Q: The target is a DUF3293 domain-containing protein from Pseudomonadota, with this sequence: MAISTAIADDLVDSYRRAIYQIDSGSESIALRIDQFSRSLSNLLSELKCTRAAIISAYNPYSQQLSHDENETAHQSLHTLLIHRSYPILECINLDPSGYWPVEKSFFVAGLDFDTAKFFGEQYAQNAILWIDEDAIPRLVLLR

The starting design is a 63-residue minibinder: QEEPPVDDYGYGYRPNAELAAIIAEKREQLASNPDLGEALRAFLERFVRVLQRRLDRREAAEQ

A model of the two together, with the target as the first chain:
Amino acid sequence: MAISTAIADDLVDSYRRAIYQIDSGSESIALRIDQFSRSLSNLLSELKCTRAAIISAYNPYSQQLSHDENETAHQSLHTLLIHRSYPILECINLDPSGYWPVEKSFFVAGLDFDTAKFFGEQYAQNAILWIDEDAIPRLVLLR
Amino acid sequence: QEEPPVDDYGYGYRPNAELAAIIAEKREQLASNPDLGEALRAFLERFVRVLQRRLDRREAAEQ
């Protein structure tokens, strides 16, 4: 039985305050929700993509898991994305308040919005970041 | 009598009934979807095991 629960305002606020850092190889791109990023725009151009998402498998439904449990979840998502042939980059989600430890995620390029939401939902996530051609990452609540 | 696990407090805290409901939902998803990819199936199986262990610990502490 599915239980539909509202995501707590404090949790949504924590997502909005977080810093999302993409490891693009030679540089790190730091993103904040609702803020344009020139580096992100350049990355999308280099990948010849107009759309992307940041998706995590860490701490599903905000249930804090052990380091090993979270790493296993991260590798599961990695395997799914590779099997679907999406270009991906490693990403970390930083909580500047220090309440949550650093969470790993993936920057996933070239997917449509419904597919991004589907992956987040399948990995029991409360939210994803959605990125389109304006290079402004936006919070998308999945619950 | 044991104290509740501290790793369940904060934004992600859910009462035992909600954890049980999440566990039941994910078990149903596993049972109803034979065409899940192997990676996603393994993730869901591990997630259910983690939550079941957490629920069992909480229920033991309430004795």

A: Every structure and binding outcome discussed here is a computational prediction rather than a measurement.

Q: What does R14I/A21E do to the binder?

A: Arg14, in a binder loop, lies near the target's like-charged Arg143, while Ala21, in helix 1, grazes target Met1. With both swaps, predicted affinity is higher, and this mutant becomes the parent sequence. Ile14 rests against target Gln63, and Glu21 has no steady partner. Relief of charge repulsion is a plausible reason, but neither swap is tested alone.

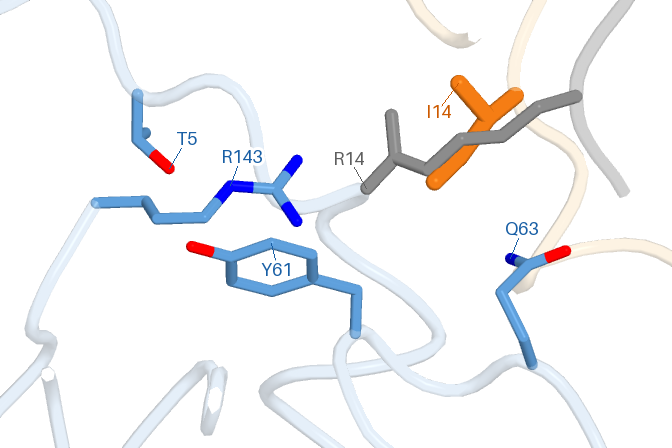
R14I is shown with the old side chain in gray, the new one in orange, and target Thr5, Tyr61, Gln63 and Arg143 in blue. Each close-up shows one of several predicted models, with close polar atoms joined by dashes; the text goes by what most predictions agree on, which may be fewer bonds.

Q: How about F43L?

A: Phe43, in the binder's helix 2, nestles against target Pro60, Ala73 and Tyr123. Leucine is predicted to weaken binding greatly, so phenylalanine stays. No reliable bound arrangement emerges. Leucine is also hydrophobic, but probably cannot fill the space of the broad aromatic ring.

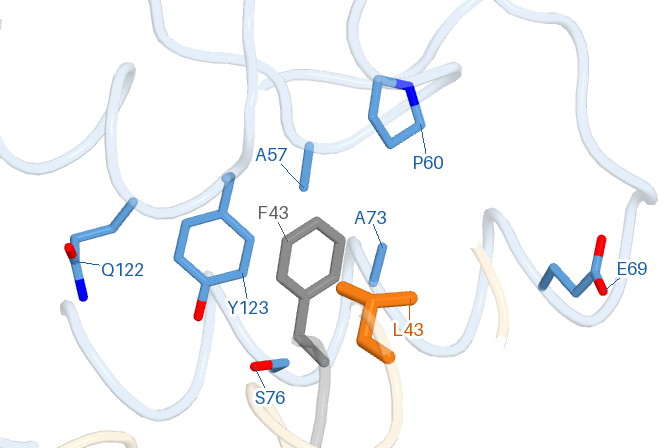
F43L is shown among target residues including Pro60, Ala73 and Tyr123.

Q: And L40A, a turn earlier on that helix?

A: Leu40 lies against target Gln122 and Tyr123. This mutant underperforms badly in silico and is set aside. It has no convincing placement on the target, perhaps because alanine's methyl group leaves a gap where leucine reaches across.

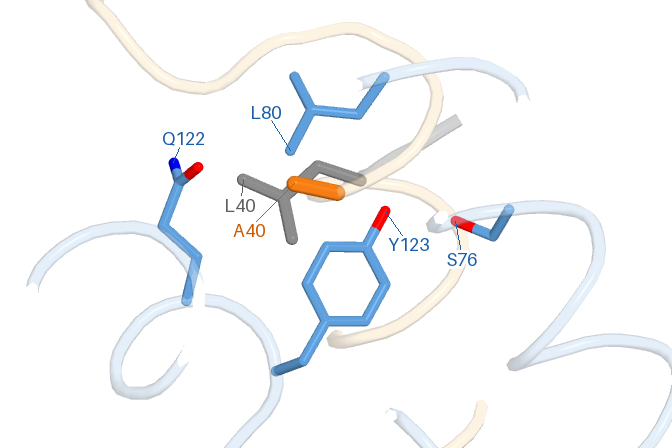
L40A appears with target Ser76, Leu80, Gln122 and Tyr123.

Q: What happens with I14Y?

A: The binder's loop residue Ile14 contacts target Gln63. Predicted affinity is far lower with tyrosine, and isoleucine is kept. The complex is too uncertain to assign new contacts, though the long, rigid ring may be hard to accommodate here.

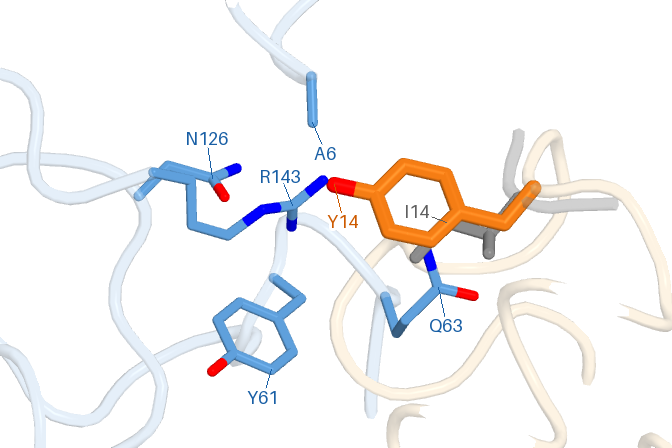
The I14Y mutant is laid onto the earlier design's pose, near target Tyr61, Gln63 and Arg143.

Q: What about R53T, in helix 2?

A: Arg53 has no steady target contact in the parent sequence, although it forms a salt bridge with target Glu69 in the starting design. The swap is predicted to weaken binding sharply and is dropped. No dependable pose results, which the parent's contacts do not explain. Losing positive charge near Glu69 could matter, as could threonine's poorer fit in a helix.

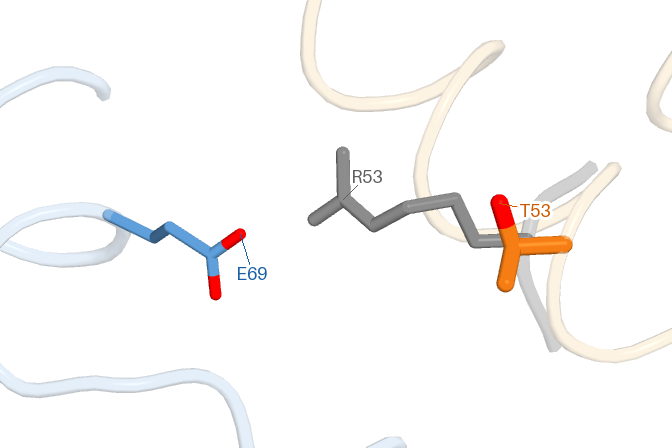
R53T is shown beside target Glu69.

Q: How does D7G fare?

A: Asp7, in the binder's loop, only brushes target Gln64. The mutant outperforms the parent sequence in silico and takes its place. Gly7 makes no lasting contact, and binder Tyr11 loses touch with target Ser14, so the contacts do not account for the gain. Extra loop flexibility or removal of the negative charge might help.

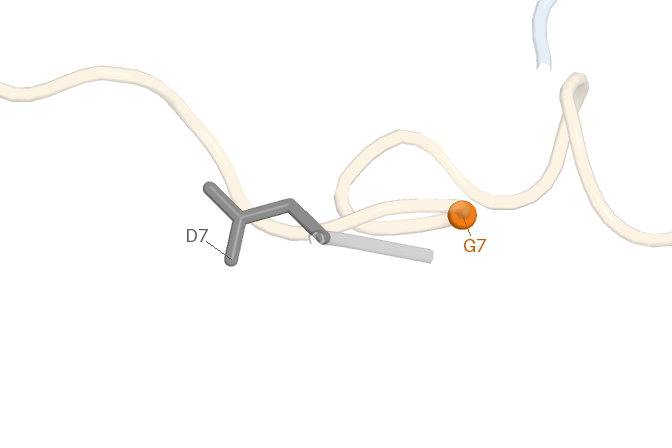
D7G is shown with the old binder laid onto the new pose and no target residue close enough to draw.

Q: What comes of A39R/V50E?

A: Both sit in the binder's helix 2. Ala39 fits against target Ser76 and Thr79, its backbone hydrogen-bonding to Ser76, while Val50 touches target Leu65. Predicted affinity is much lower, and neither swap is kept. The binder cannot be placed with confidence. Arginine may crowd a close approach, or glutamate may be unwelcome beside target Leu65 and Glu69; either or both could be responsible.

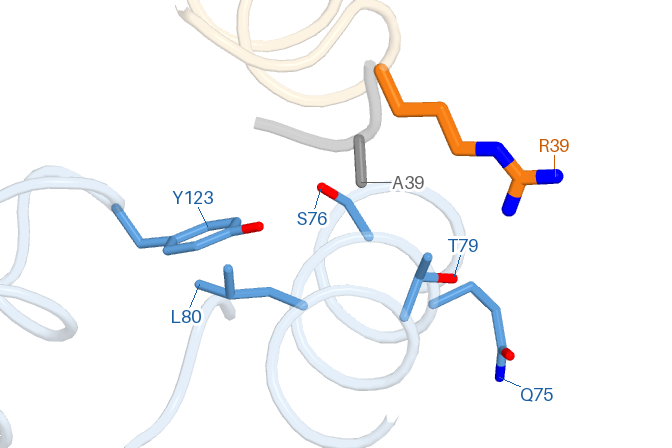
A39R appears with target Gln75, Ser76, Thr79, Leu80 and Tyr123.

Q: What does F43S do?

A: It removes the binder ring that meets target Pro60, Ala73 and Tyr123. The mutant underperforms severely in silico, so Phe43 remains. As with leucine, there is no trustworthy pose. Small, polar serine presumably leaves this largely nonpolar patch uncovered.

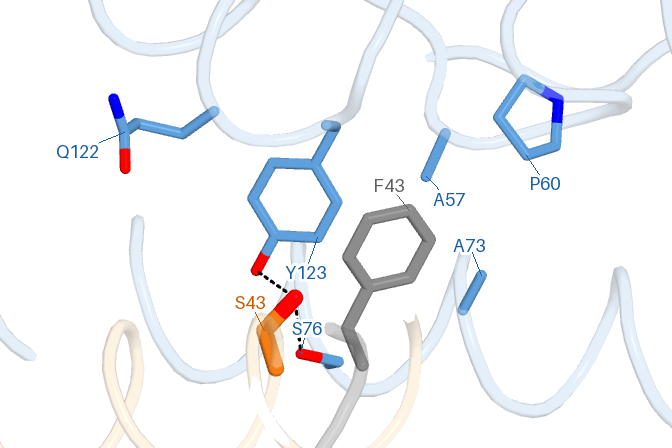
F43S is shown with target residues including Pro60, Ala73 and Tyr123.

Q: And R54V?

A: Arg54, in helix 2, hydrogen-bonds to target Gln63 and to the backbone of target Gln64. Valine is predicted to weaken binding greatly and is not adopted. The bound arrangement becomes uncertain, probably because a short hydrocarbon side chain can neither reach that target loop nor donate hydrogen bonds to it.

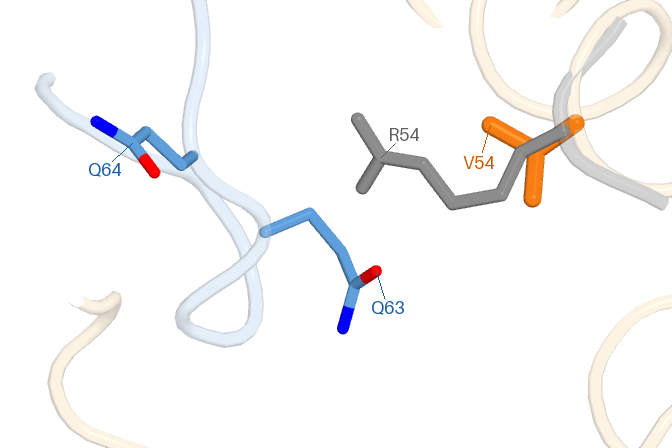
R54V appears beside target Gln63 and Gln64.

Q: What about E18Y, in helix 1?

A: Binder Glu18 has no consistent partner on the target at this stage. Predicted affinity is lower with tyrosine, so glutamate stays. Tyr18 does touch target Ile3 and hydrogen-bond to target Arg143, and binder Val50 gains contact with target Glu69. However, binder Phe47 loses target Ala124, suggesting that the new contacts come at a cost to the fit elsewhere.

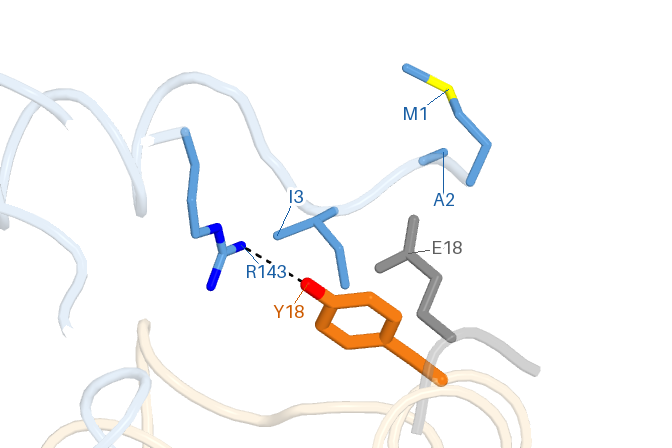
E18Y is shown with target Met1, Ala2, Ile3 and Arg143.

Q: How does L40E compare with the parent sequence?

A: This replaces the binder leucine that rests on target Gln122 and Tyr123. It underperforms by a wide margin in silico and is discarded. Glu40 still meets Tyr123 but loses Gln122. Partly burying a charge in place of a hydrophobic side chain is likely to be costly.

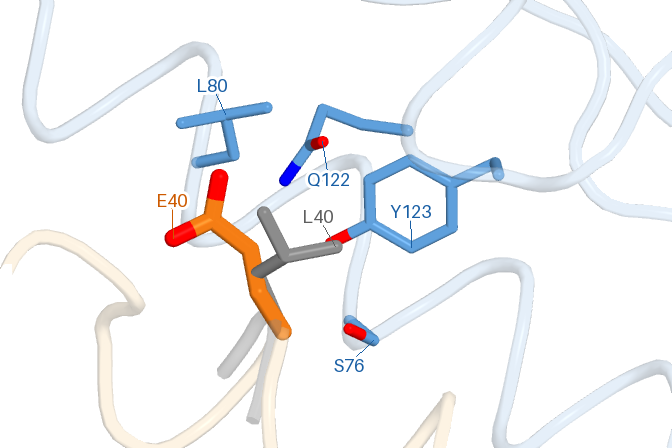
L40E is shown near target Ser76, Leu80, Gln122 and Tyr123.

Q: What happens with V50D?

A: Binder Val50 sits against target Leu65. Predicted affinity is far lower with aspartate, and valine is retained. No clear binding mode emerges. Aspartate is a poor partner for leucine, may be repelled by nearby target Glu69, and tends to destabilize helices.

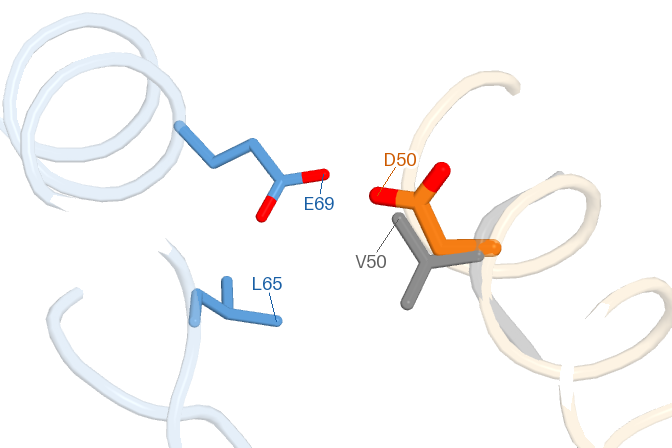
V50D appears with target Leu65 and Glu69.

Q: And R46M?

A: Arg46, in the binder's helix 2, leans on target Thr72. Methionine is predicted to strengthen binding greatly, making this mutant the parent sequence. Met46 keeps Thr72 and also reaches target Leu65, Glu69 and Ala73. In helix 1, binder Glu18 and Ile22 now touch target Ile3, and Glu18 hydrogen-bonds to target Thr5. A flexible, uncharged side chain probably settles into this patch more easily than arginine, and may let the whole binder seat better.

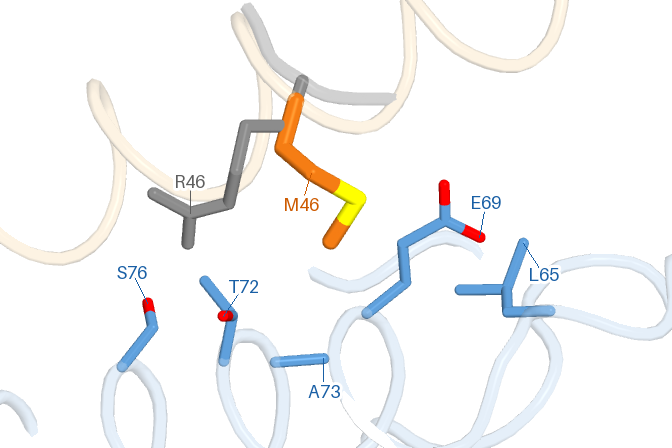
R46M is shown among target Leu65, Glu69, Thr72, Ala73 and Ser76.

Q: What does Y11L do in the binder's loop?

A: Tyr11 contacts target Asp10, Leu11 and Trp100. Predicted affinity is essentially unchanged, so the parent sequence keeps tyrosine. The new leucine holds on to target Asp10 and Leu11 and trades Trp100 for Tyr99. Hydrophobic bulk seems to suffice here, with or without a ring.

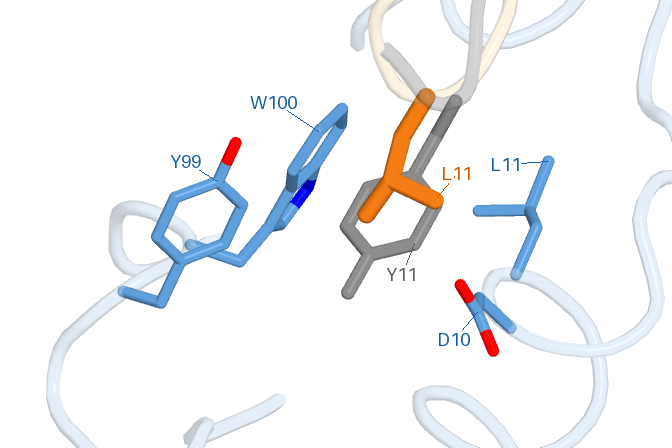
Y11L appears with target Asp10, Leu11, Tyr99 and Trp100.

Q: How about L44Q?

A: Leu44, in helix 2, makes only glancing contact with target Gln122. The mutant underperforms in silico and is left behind. Gln44 hydrogen-bonds to both the side chain and backbone of Gln122, but binder Gln29 loses its own bond to that residue, and binder Met46 loses target Ala73. The new bonds apparently do not repay what is displaced, and leucine may also support the binder's fold.

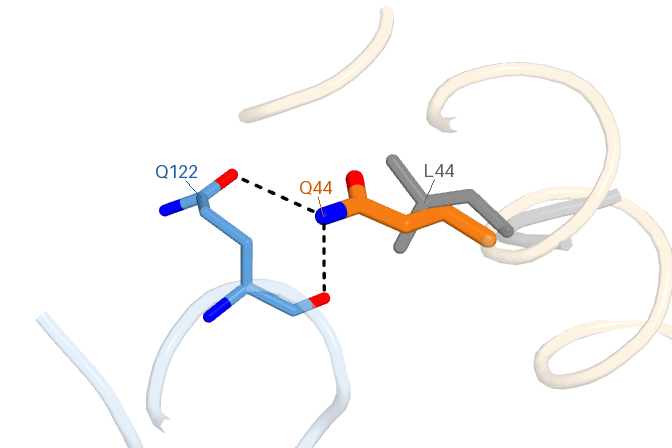
L44Q is shown next to target Gln122.

Q: What is the effect of F47I?

A: Phe47, also in helix 2, lies against target Pro60, Tyr61 and Ala124. Isoleucine is predicted to weaken binding, so the ring stays. Ile47 retains only Pro60. Helix 1 shifts its contacts too: binder Glu18 and Ile22 lose target Ile3, Glu18 exchanges its bond to target Thr5 for a salt bridge with target Arg143, and binder Lys26 engages target Tyr61. Those gains seem not to offset the reduced coverage.

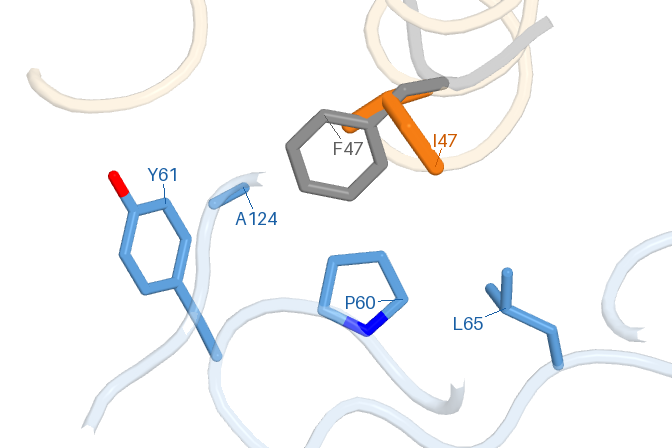
F47I appears with target Pro60, Tyr61, Leu65 and Ala124.

Q: And G12N?

A: Gly12, in the binder's loop, hydrogen-bonds through its backbone to target Gln63. The mutant performs about like the parent sequence in silico, and glycine is kept. Asn12 makes the same bond, while binder Tyr11 gains target Gln64 and loses target Leu11. The swap is probably tolerated because the bond needs no particular side chain.

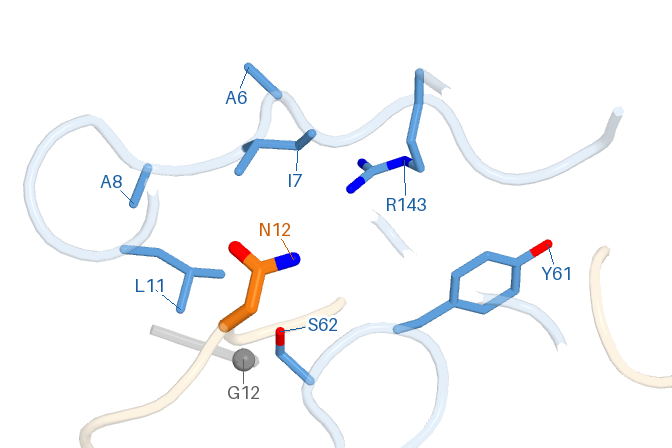
G12N is shown with target residues including Ala6, Leu11, Tyr61 and Ser62.

Q: What does L40Q give?

A: Binder Leu40 still sits on target Gln122 and Tyr123. With glutamine, predicted affinity is lower, and leucine stays. Gln40 only skims those residues and target Ser76 and Leu80. Binder Glu25 and Gln29 lose hydrogen bonds to target Ala2 and Gln122, respectively, and binder Met46 loses target Ala73. Together with alanine and glutamate, this suggests the site needs both bulk and hydrophobicity.

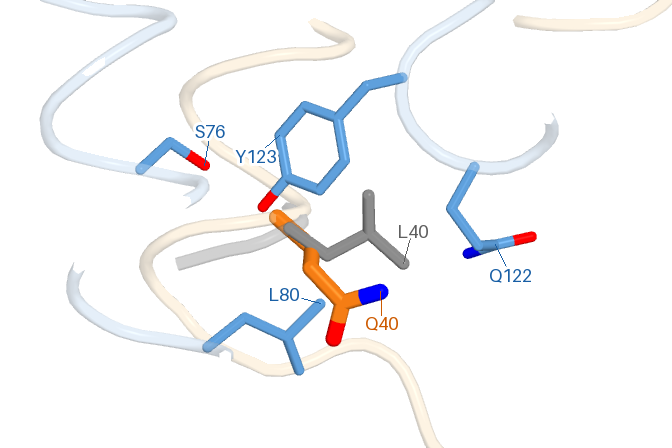
L40Q is shown alongside target Ser76, Leu80, Gln122 and Tyr123.

Q: What about Q29Y?

A: Gln29, in the binder's helix 1, hydrogen-bonds to target Gln122. Predicted affinity is about the same, and the swap is not carried forward. Tyr29 preserves the bond and also rests against Gln122. Binder Tyr11 gains target Tyr99 and binder Lys26 bonds to target Tyr61, but binder Met46 loses target Ala73, so the changes may roughly cancel.

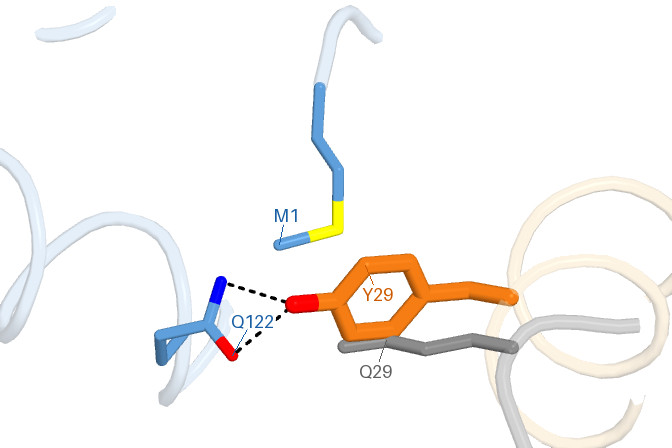
Q29Y appears with target Met1 and Gln122.

Q: Which design comes out best overall?

A: The one carrying D7G/R14I/A21E/R46M, whose predicted affinity is far higher than the starting design's and whose interface is modelled with confidence. Its sequence is: QEEPPVGDYGYGYIPNAELAEIIAEKREQLASNPDLGEALRAFLEMFVRVLQRRLDRREAAEQ

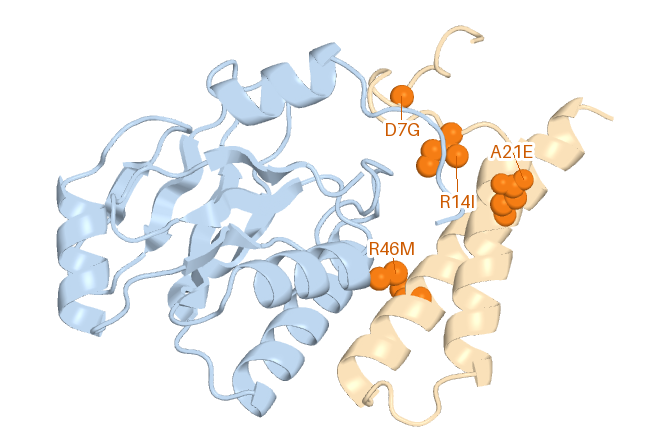
The whole final complex is shown with the target in pale blue, the binder in pale orange, and side chains that differ from the start as orange spheres.

Q: What does this target want from a binder?

A: The predictions favor a hydrophobic face on the binder's helix 2: Leu40 against target Gln122 and Tyr123, aromatic rings at 43 and 47 around target Pro60, methionine at 46 reaching from target Leu65 to Ala73, and Val50 beside Leu65. Arginines are favored at the end of that face, where binder Arg53 pairs with target Glu69 and binder Arg54 hydrogen-bonds to target Gln63 and Gln64.

In the binder's loop, they favor glycine over aspartate at 7 and isoleucine over tyrosine at 14, while accepting leucine at 11 or asparagine at 12. Helix 1 meets the target's N-terminus through binder Glu18, Ile22 and Glu25, and either glutamine or tyrosine at 29 can bond to target Gln122.

The predictions argue against shrinking binder residues 40, 43 or 47, putting polar or acidic side chains at 40, 44 or 50, and giving up the arginines at 53 and 54. They also disfavor adding hydrogen bonds at the expense of existing packing, as tyrosine at 18 and glutamine at 44 appear to do.